Scientist: The target is a BamE domain-containing protein from Gammaproteobacteria, named for an outer membrane protein assembly factor. Its site consists mainly of strands and neighboring loops, and the binder is a nanobody.

Target sequence: MKTKLAIIALSALALTACSKLTKENYDKLEMGMTQDEVEAILGSADNCGKTMGTMACTWGNEDSKHVKIVFMGDKAVTFTYDGLK

Starting nanobody: EVQLLESGGGEVQPGGSLRLSCAASGFISSNALMSWYRQAPGKQREWVSTILSGDFTVYAESVKGRFTISRDNAKNTLYLQMSSLRAEDTAVYYCAKFKSDNPFPLGLDDLDLYWGQGTLVTVKP

The two are predicted to dock like this:
């Protein structure tokens, strides 16, 4: 009984964490958001790097759905996505 | 296709001012993201400032308070007013436009840019 309940609870938490990268959440993004504000919606970025003095961050990966955002002056300026539902 | 042509570069003393212009060919949406970048001798090209739709502007920390980006949509022209110039501002300045006319594009590769050929700004030591 306890083991089955623990498995269900763990599975629900794992599925919820994996589903933050959605079209619904992407549509909540607004120009000018900080990285912290974006991550509150999408979860932690999977990869960030500097490009010509700006910060480009990616959620997801090339094998599936992903979002890419460029931050200029610590504010989200451009947004691209693929594979979101 | 969009073509961008910068002008207004030249030599200036430290503390001086210059205004750069970037004339764009073809239609440029008022929602288009337009930027200035610069490349100093021996360095990688770096972002300077971006103007988005409306009044939203962002600046690199190194130029904040000294440079002002603006645009005249009727003339398809982007400007960079530079003041309090320093030797470290010496660079070729490039106008850039994001290929997407919408900051919230649907799909990939909207981070591609059209580039101008650049205009040289030299701040004498």
């Amino acid at each position: 009984m306890k083991t089955k309940l623990a498995i269900i609870a763990l599975s629900a938490l794992a599925l919820t964490a994996c589903s933050k990268l959605t079209k619904e959440n992407y549509d909540k993004l607004e120009m000018g958001m900080t990285q912290d504000e974006v991550e509150a919606i999408l979860g932690s970025a999977d990869n960030c790097g500097k490009t010509m003095g700006t910060m480009a961050c990616t959620w997801g990966n090339e094998d599936s759905k992903h979002v890419k955002i460029v931050f200029m002056g610590d504010k989200a300026v451009t947004f691209t996505y693929d594979g979101l539902k | 296709e969009v073509q961008l042509l910068e002008s207004g570069g030249g030599e200036v003393q430290p503390g001086g001012s210059l205004r750069l212009s970037c004339a764009a060919s073809g239609f440029i949406s008022s929602n288009a993201l337009m930027s200035w970048y610069r490349q100093a001798p021996g360095k990688q090209r770096e972002w300077v400032s971006t103007i988005l739709s409306g009044d939203f502007t962002v600046y690199a920390e190194s130029v904040k308070g000294r440079f002002t980006i603006s645009r005249d949509n009727a003339k398809n022209t982007l400007y960079l007013q530079m003041s309090s110039l320093r030797a470290e501002d010496t660079a070729v300045y490039y106008c850039a436009k994001f290929k997407s006319d919408n900051p919230f594009p649907l799909g990939l590769d909207d981070l591609d840019l059209y580039w101008g050929q650049g205009t040289l700004v030299t701040v004498k030591p």

Colleague: Structures and binding changes alike are computed, not measured. Numbering is sequential along each chain, not by an antibody scheme.

Scientist: What does Val58Tyr + Gly107Arg do in the nanobody?

Colleague: Val58 in CDR2 rests against target Lys75, and Gly107 in CDR3 grazes target Thr80 and Tyr81. The pair is predicted to be deleterious. Tyrosine reaches target Met31, Gly32 and Val77, arginine finds no steady partner, the pose shifts, and binder Leu52 loses Val77. Crowding is plausible, but neither substitution is isolated.

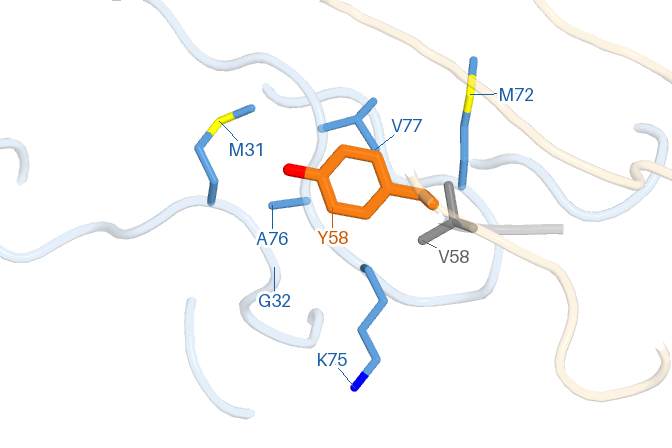
Val58Tyr near target Met31, Gly32, Lys75 and Val77, with the old side chain gray, the new one orange and target residues blue. Each close-up shows one of several predicted models, with close polar atoms joined by dashes; the discussion ignores those that don't recur across predictions.

Scientist: And Phe56Thr?

Colleague: This CDR2 ring lies against target Met31, Gly32 and Lys75. The prediction is neutral. Threonine holds no steady contact, so the ring seems dispensable.

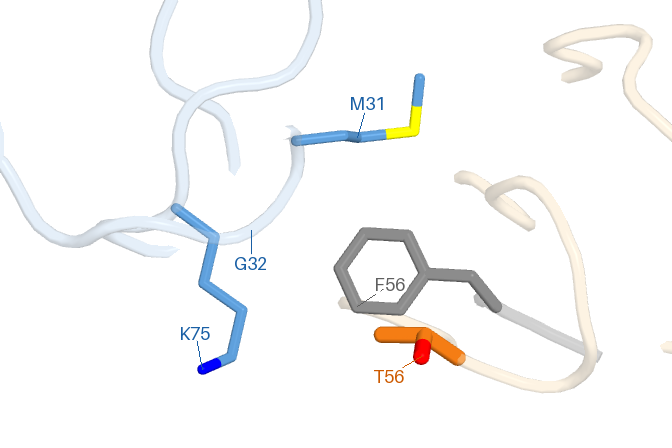
Phe56Thr beside target Met31, Gly32 and Lys75.

Scientist: What about Phe104His, in CDR3?

Colleague: Phe104 touches target Met31 and Phe79. Histidine is predicted to be neutral. It only brushes target Thr80, suggesting that phenylalanine contributes little here.

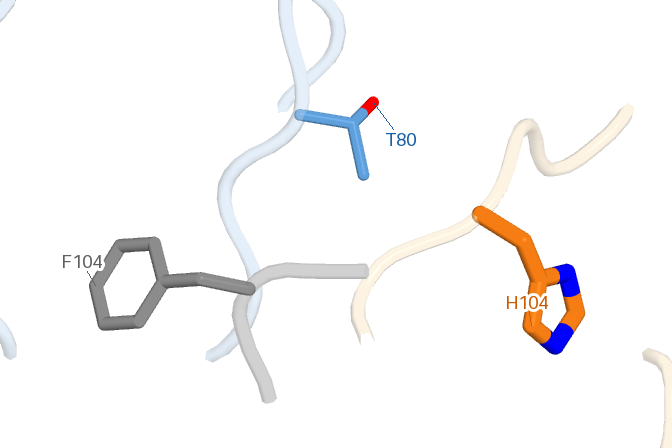
Phe104His near target Thr80, with the old binder overlaid on the new pose.

Scientist: Phe104Leu + Gly107Glu?

Colleague: Again Phe104 starts on target Met31 and Phe79, with Gly107 skimming Thr80 and Tyr81. The predicted effect is neutral. Leucine settles against target Thr80, while glutamate has no lasting partner.

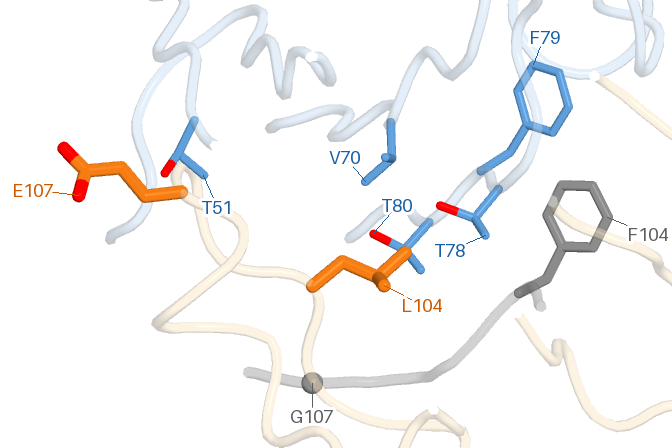
Phe104Leu + Gly107Glu near target Thr78, Phe79 and Thr80, with the old binder overlaid.

Scientist: How does Leu108His fare?

Colleague: Leu108 in CDR3 contacts target His66. This variant is predicted to be neutral. Histidine gives up that contact, which probably matters little.

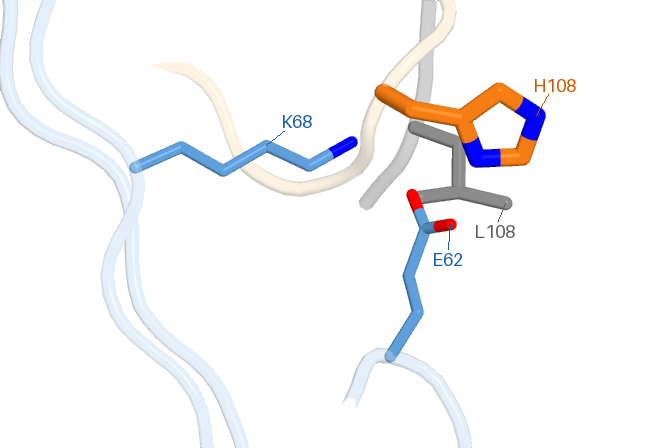
Leu108His near target Glu62 and Lys68, with the old binder overlaid.

Scientist: And Pro103Ala?

Colleague: This CDR3 proline lightly touches target Val77, Thr78 and Phe79. Alanine is neutral in the prediction. It grazes target Phe79 and Thr80 in a shifted pose, where binder Val58 gains Val77 and binder Phe104 loses Phe79, perhaps an even trade.

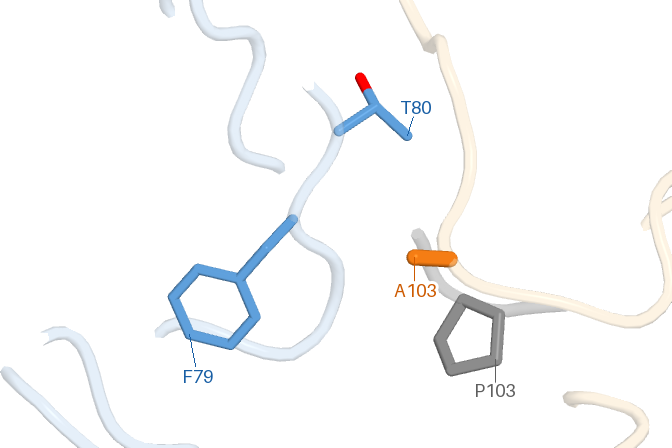
Pro103Ala near target Phe79 and Thr80, with the old binder overlaid.

Scientist: What about Pro103Ala + Gly107Ala?

Colleague: Both original residues only skim the target strand, between Val77 and Tyr81. Together the substitutions are predicted to be neutral. Neither alanine makes steady contact, but there seems little to lose.

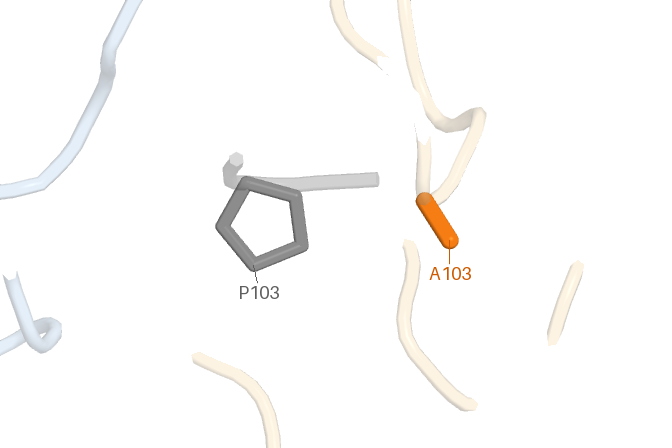
Pro103Ala with the old binder overlaid and no target residue close enough to draw.

Scientist: Phe56Ser?

Colleague: That removes the ring from target Met31, Gly32 and Lys75, with a neutral predicted result. Serine has no stable contact, and binder Phe104 loses target Phe79. As with threonine, a small polar residue appears tolerable.

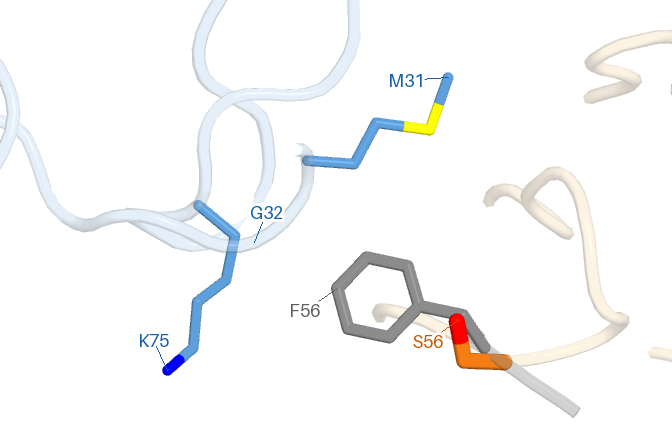
Phe56Ser beside target Met31, Gly32 and Lys75.

Scientist: What happens with Phe98Leu + Leu106Pro?

Colleague: In CDR3, Phe98 leans on target Met72 and Thr78, and Leu106 on Tyr81. The pair is predicted to be beneficial and becomes the best design so far. Leu98 has no steady contact, while Pro106 keeps target Tyr81. Proline may stiffen the loop usefully, or removing the ring may let it settle; the effects are not separated.

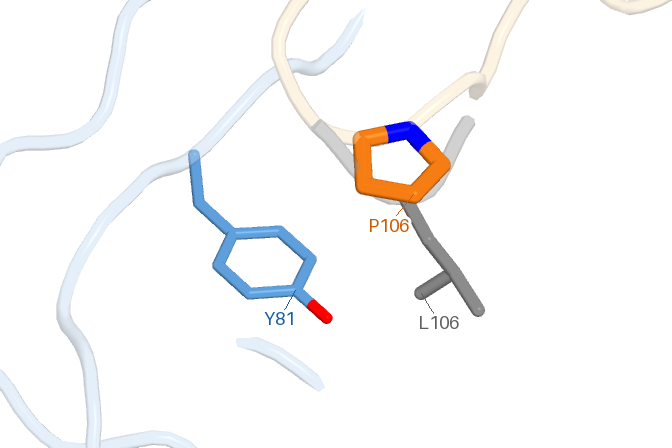
Leu106Pro beside target Tyr81.

Scientist: On that design, Phe56Arg + Gly107Asn?

Colleague: Phe56 now touches target Met31 and Gly32, and Gly107 bonds backbone to backbone with target Tyr81. The prediction is deleterious. The nanobody adopts a different pose, arginine retains only Met31, and asparagine loses the hydrogen bond. A long charged side chain or reduced backbone freedom could be responsible.

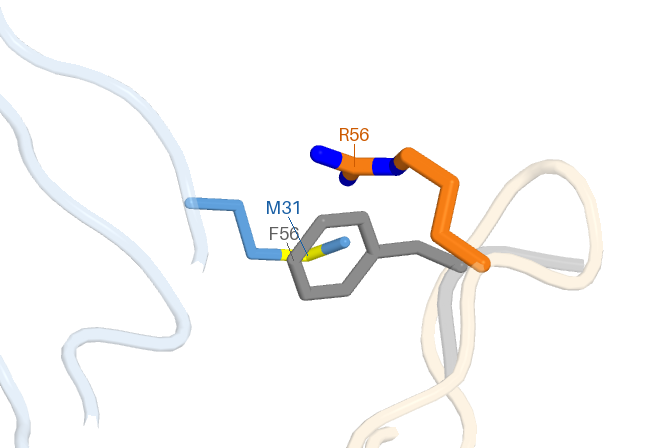
Phe56Arg near target Met31, with the old binder overlaid.

Scientist: Pro103Ile + Leu111Met?

Colleague: Pro103 brushes target Val77 through Phe79, while Leu111, also in CDR3, sits on target Val70 and Met72. This is predicted to be neutral. Methionine preserves both contacts, Ile103 makes a backbone hydrogen bond with target Phe79, and binder Phe104 gains target Tyr26. Extra contacts need not bring an advantage.

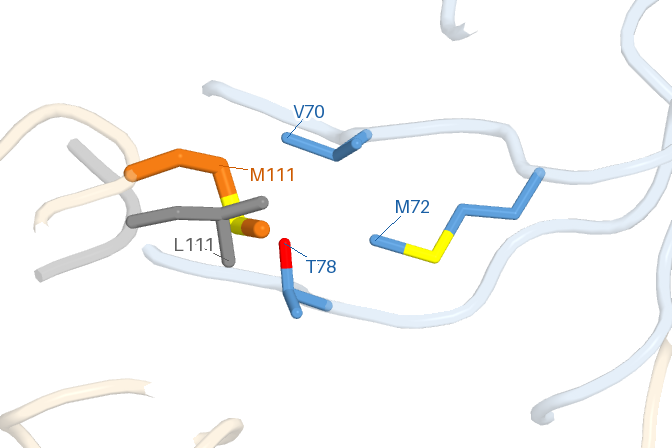
Leu111Met beside target Val70, Met72 and Thr78.

Scientist: And Leu111Ile alone?

Colleague: Replacing the leucine on target Val70 and Met72 this way is predicted to be deleterious. Isoleucine keeps Val70 but trades Met72 for Thr78. Branching next to the backbone may fit this hydrophobic patch less well than leucine or methionine does.

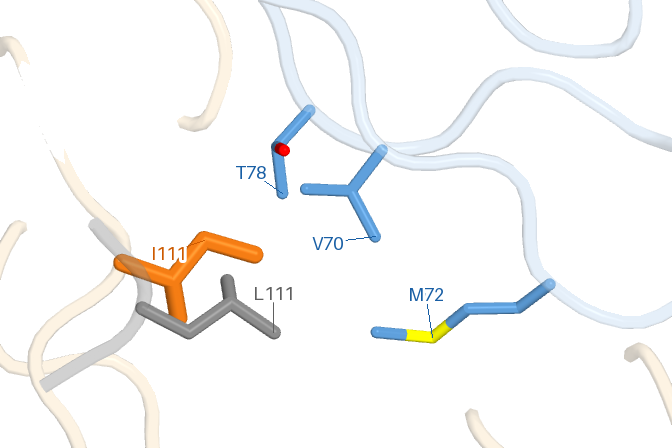
Leu111Ile beside target Val70, Met72 and Thr78.

Scientist: What about Phe104Arg + Leu108Gly?

Colleague: Phe104 rests on target Phe79, and Leu108 hardly reaches target Thr80. Predicted to be beneficial, this variant becomes the best design so far. Arginine hydrogen-bonds to the backbone of target Tyr26 and Leu29 and lies against Tyr26 and Phe79; glycine has no steady contact. Arginine's aliphatic stem and polar tip plausibly suit aromatic rings beside backbone carbonyls, though glycine may also help the loop turn.

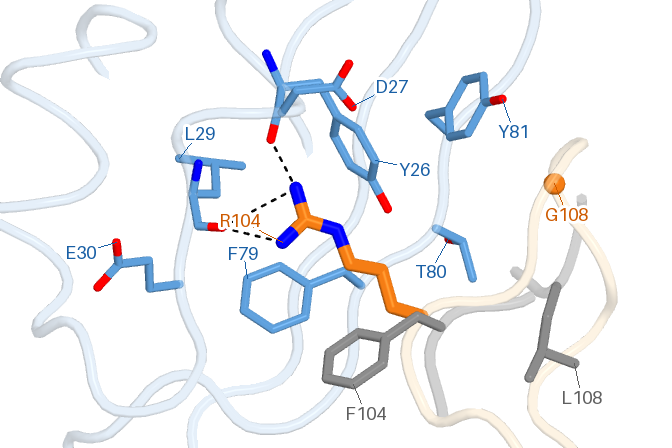
Phe104Arg + Leu108Gly near target Tyr26, Leu29, Phe79 and Thr80.

Scientist: From there, Pro105Gly + Gly107Leu?

Colleague: Pro105 in CDR3 contacts target Thr80, and Gly107 here just grazes target Tyr81. The predicted outcome is neutral. The Gly105 backbone hydrogen-bonds to target Tyr26 and Phe79, while leucine brushes Thr80. The new bonds may offset the lost proline packing.

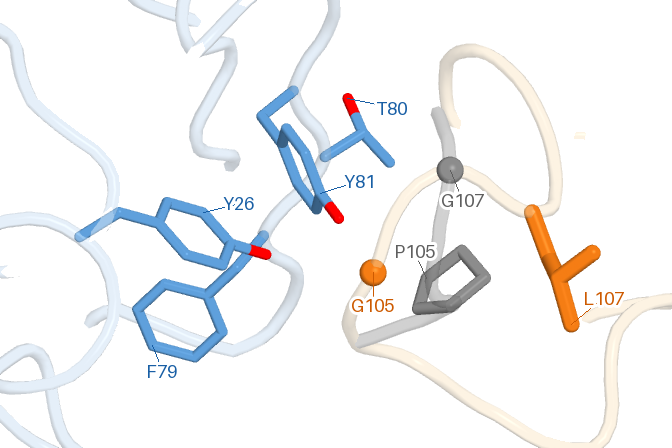
Pro105Gly + Gly107Leu near target Tyr26, Phe79, Thr80 and Tyr81.

Scientist: Asp110Pro?

Colleague: This CDR3 aspartate has no steady target contact. The substitution is predicted to be beneficial and is carried forward. Proline nestles against target Lys68, Val70, Thr78 and Thr80, and its backbone hydrogen-bonds to Thr78. Its compact ring probably fills space on the strands while restraining the loop.

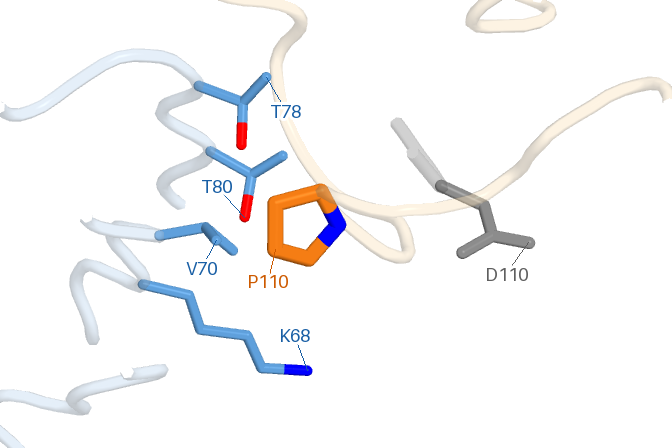
Asp110Pro near target Lys68, Val70, Thr78 and Thr80, with the old binder overlaid.

Scientist: How about Thr50Phe + Pro105Leu?

Colleague: Thr50 in CDR2 touches target Met72, and Pro105 target Thr80. The pair is predicted to be deleterious. Phenylalanine adds target Val77, leucine adds backbone hydrogen bonds with Phe79 and Tyr81, and binder Leu98 and Pro103 gain Thr78. However, binder Arg104 loses its hydrogen bond and packing with target Tyr26, which may outweigh those gains.

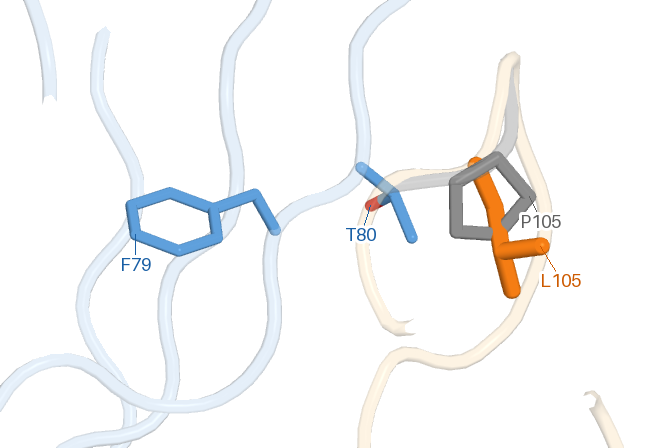
Pro105Leu beside target Phe79 and Thr80.

Scientist: Val58Glu + Arg104Lys?

Colleague: Val58 meets target Lys75, while Arg104 engages target Tyr26, Leu29 and Phe79. This variant is neutral in the prediction. Glutamate forms a salt bridge with Lys75, lysine keeps arginine's partners and adds the backbone of target Asp27, and binder Leu98 gains target Thr78. Lysine seems to do arginine's job, and the salt bridge may merely repay the cost of displacing water.

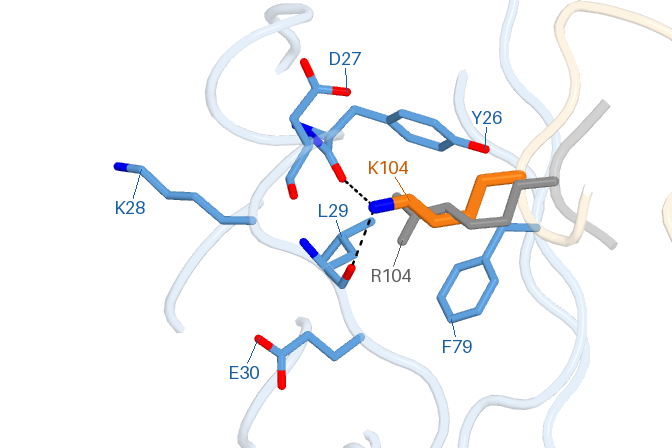
Arg104Lys near target Tyr26, Asp27, Leu29 and Phe79.

Scientist: And Thr50Val + Gly107Phe?

Colleague: Thr50 lies against target Met72, and Gly107 shares a backbone hydrogen bond with target Tyr81. The prediction is neutral. Valine, shaped like threonine, keeps Met72. Phenylalanine only skims Thr80 and Tyr81, so that hydrogen bond appears dispensable.

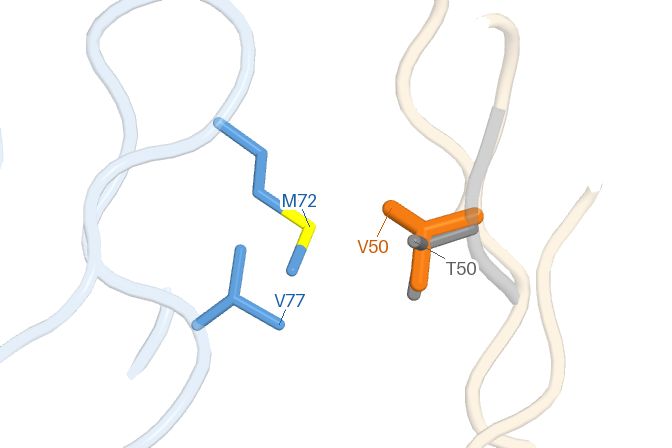
Thr50Val beside target Met72 and Val77.

Scientist: What does Asp109Tyr + Leu113Phe do?

Colleague: In CDR3, Asp109 grazes target Thr80, and Leu113 has no steady contact. Together the substitutions are predicted to be deleterious. Neither ring adds a contact. Binder Arg45 gains target Met52, but binder Gly108 loses a backbone hydrogen bond to Thr80, and Pro110 leaves Thr78 and Thr80. The added bulk may distort the loop.

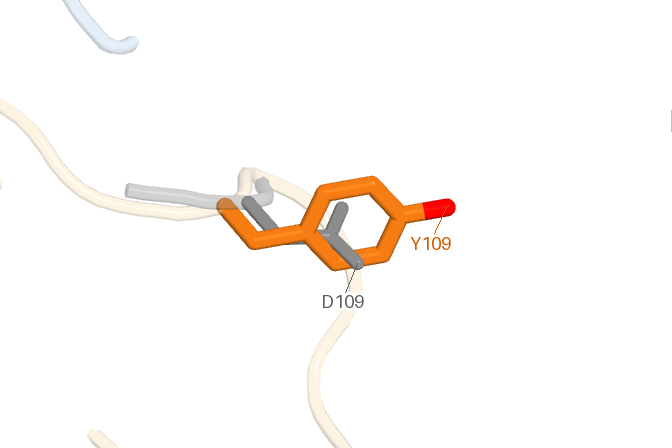
Asp109Tyr, with no target residue close enough to draw.

Scientist: Which design is best overall?

Colleague: It carries Phe98Leu + Phe104Arg + Leu106Pro + Leu108Gly + Asp110Pro and is predicted to be far better than the start, with a confidently modelled interface.

Its sequence: EVQLLESGGGEVQPGGSLRLSCAASGFISSNALMSWYRQAPGKQREWVSTILSGDFTVYAESVKGRFTISRDNAKNTLYLQMSSLRAEDTAVYYCAKLKSDNPRPPGGDPLDLYWGQGTLVTVKP

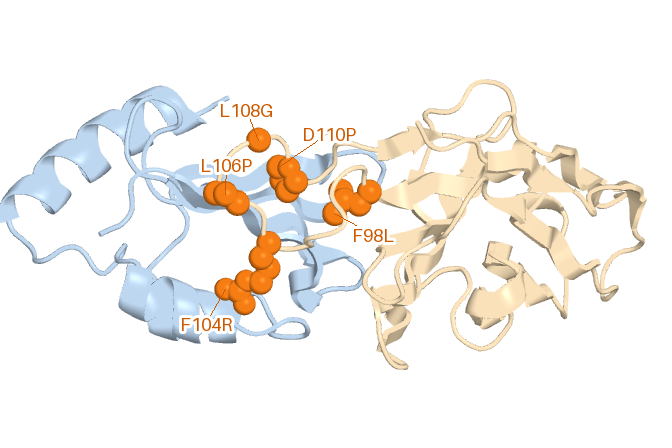
The final complex, with the target pale blue, the binder pale orange and side chains that differ from the start as orange spheres.

Scientist: What does this target want from a binder?

Colleague: The predictions favor a CDR3 that follows the target strand from Thr78 to Tyr81 through backbone hydrogen bonds and compact packing. Proline at binder position 110 has the clearest individual support. A long, positively charged arginine or lysine suits 104, reaching the backbone of target Tyr26 and Leu29, although its support, like that for binder Leu98, Pro106 and Gly108, comes from paired substitutions.

The aromatic framework residues Tyr37, Trp47 and Trp115, never varied, cover target Met52. Near target Val70 and Met72, the predictions accept leucine or methionine at binder position 111 and threonine or valine at 50, while 56 tolerates small polar residues. They disfavor isoleucine at 111, and bulkier combinations that move the pose or pull binder Arg104 or Pro110 from their partners.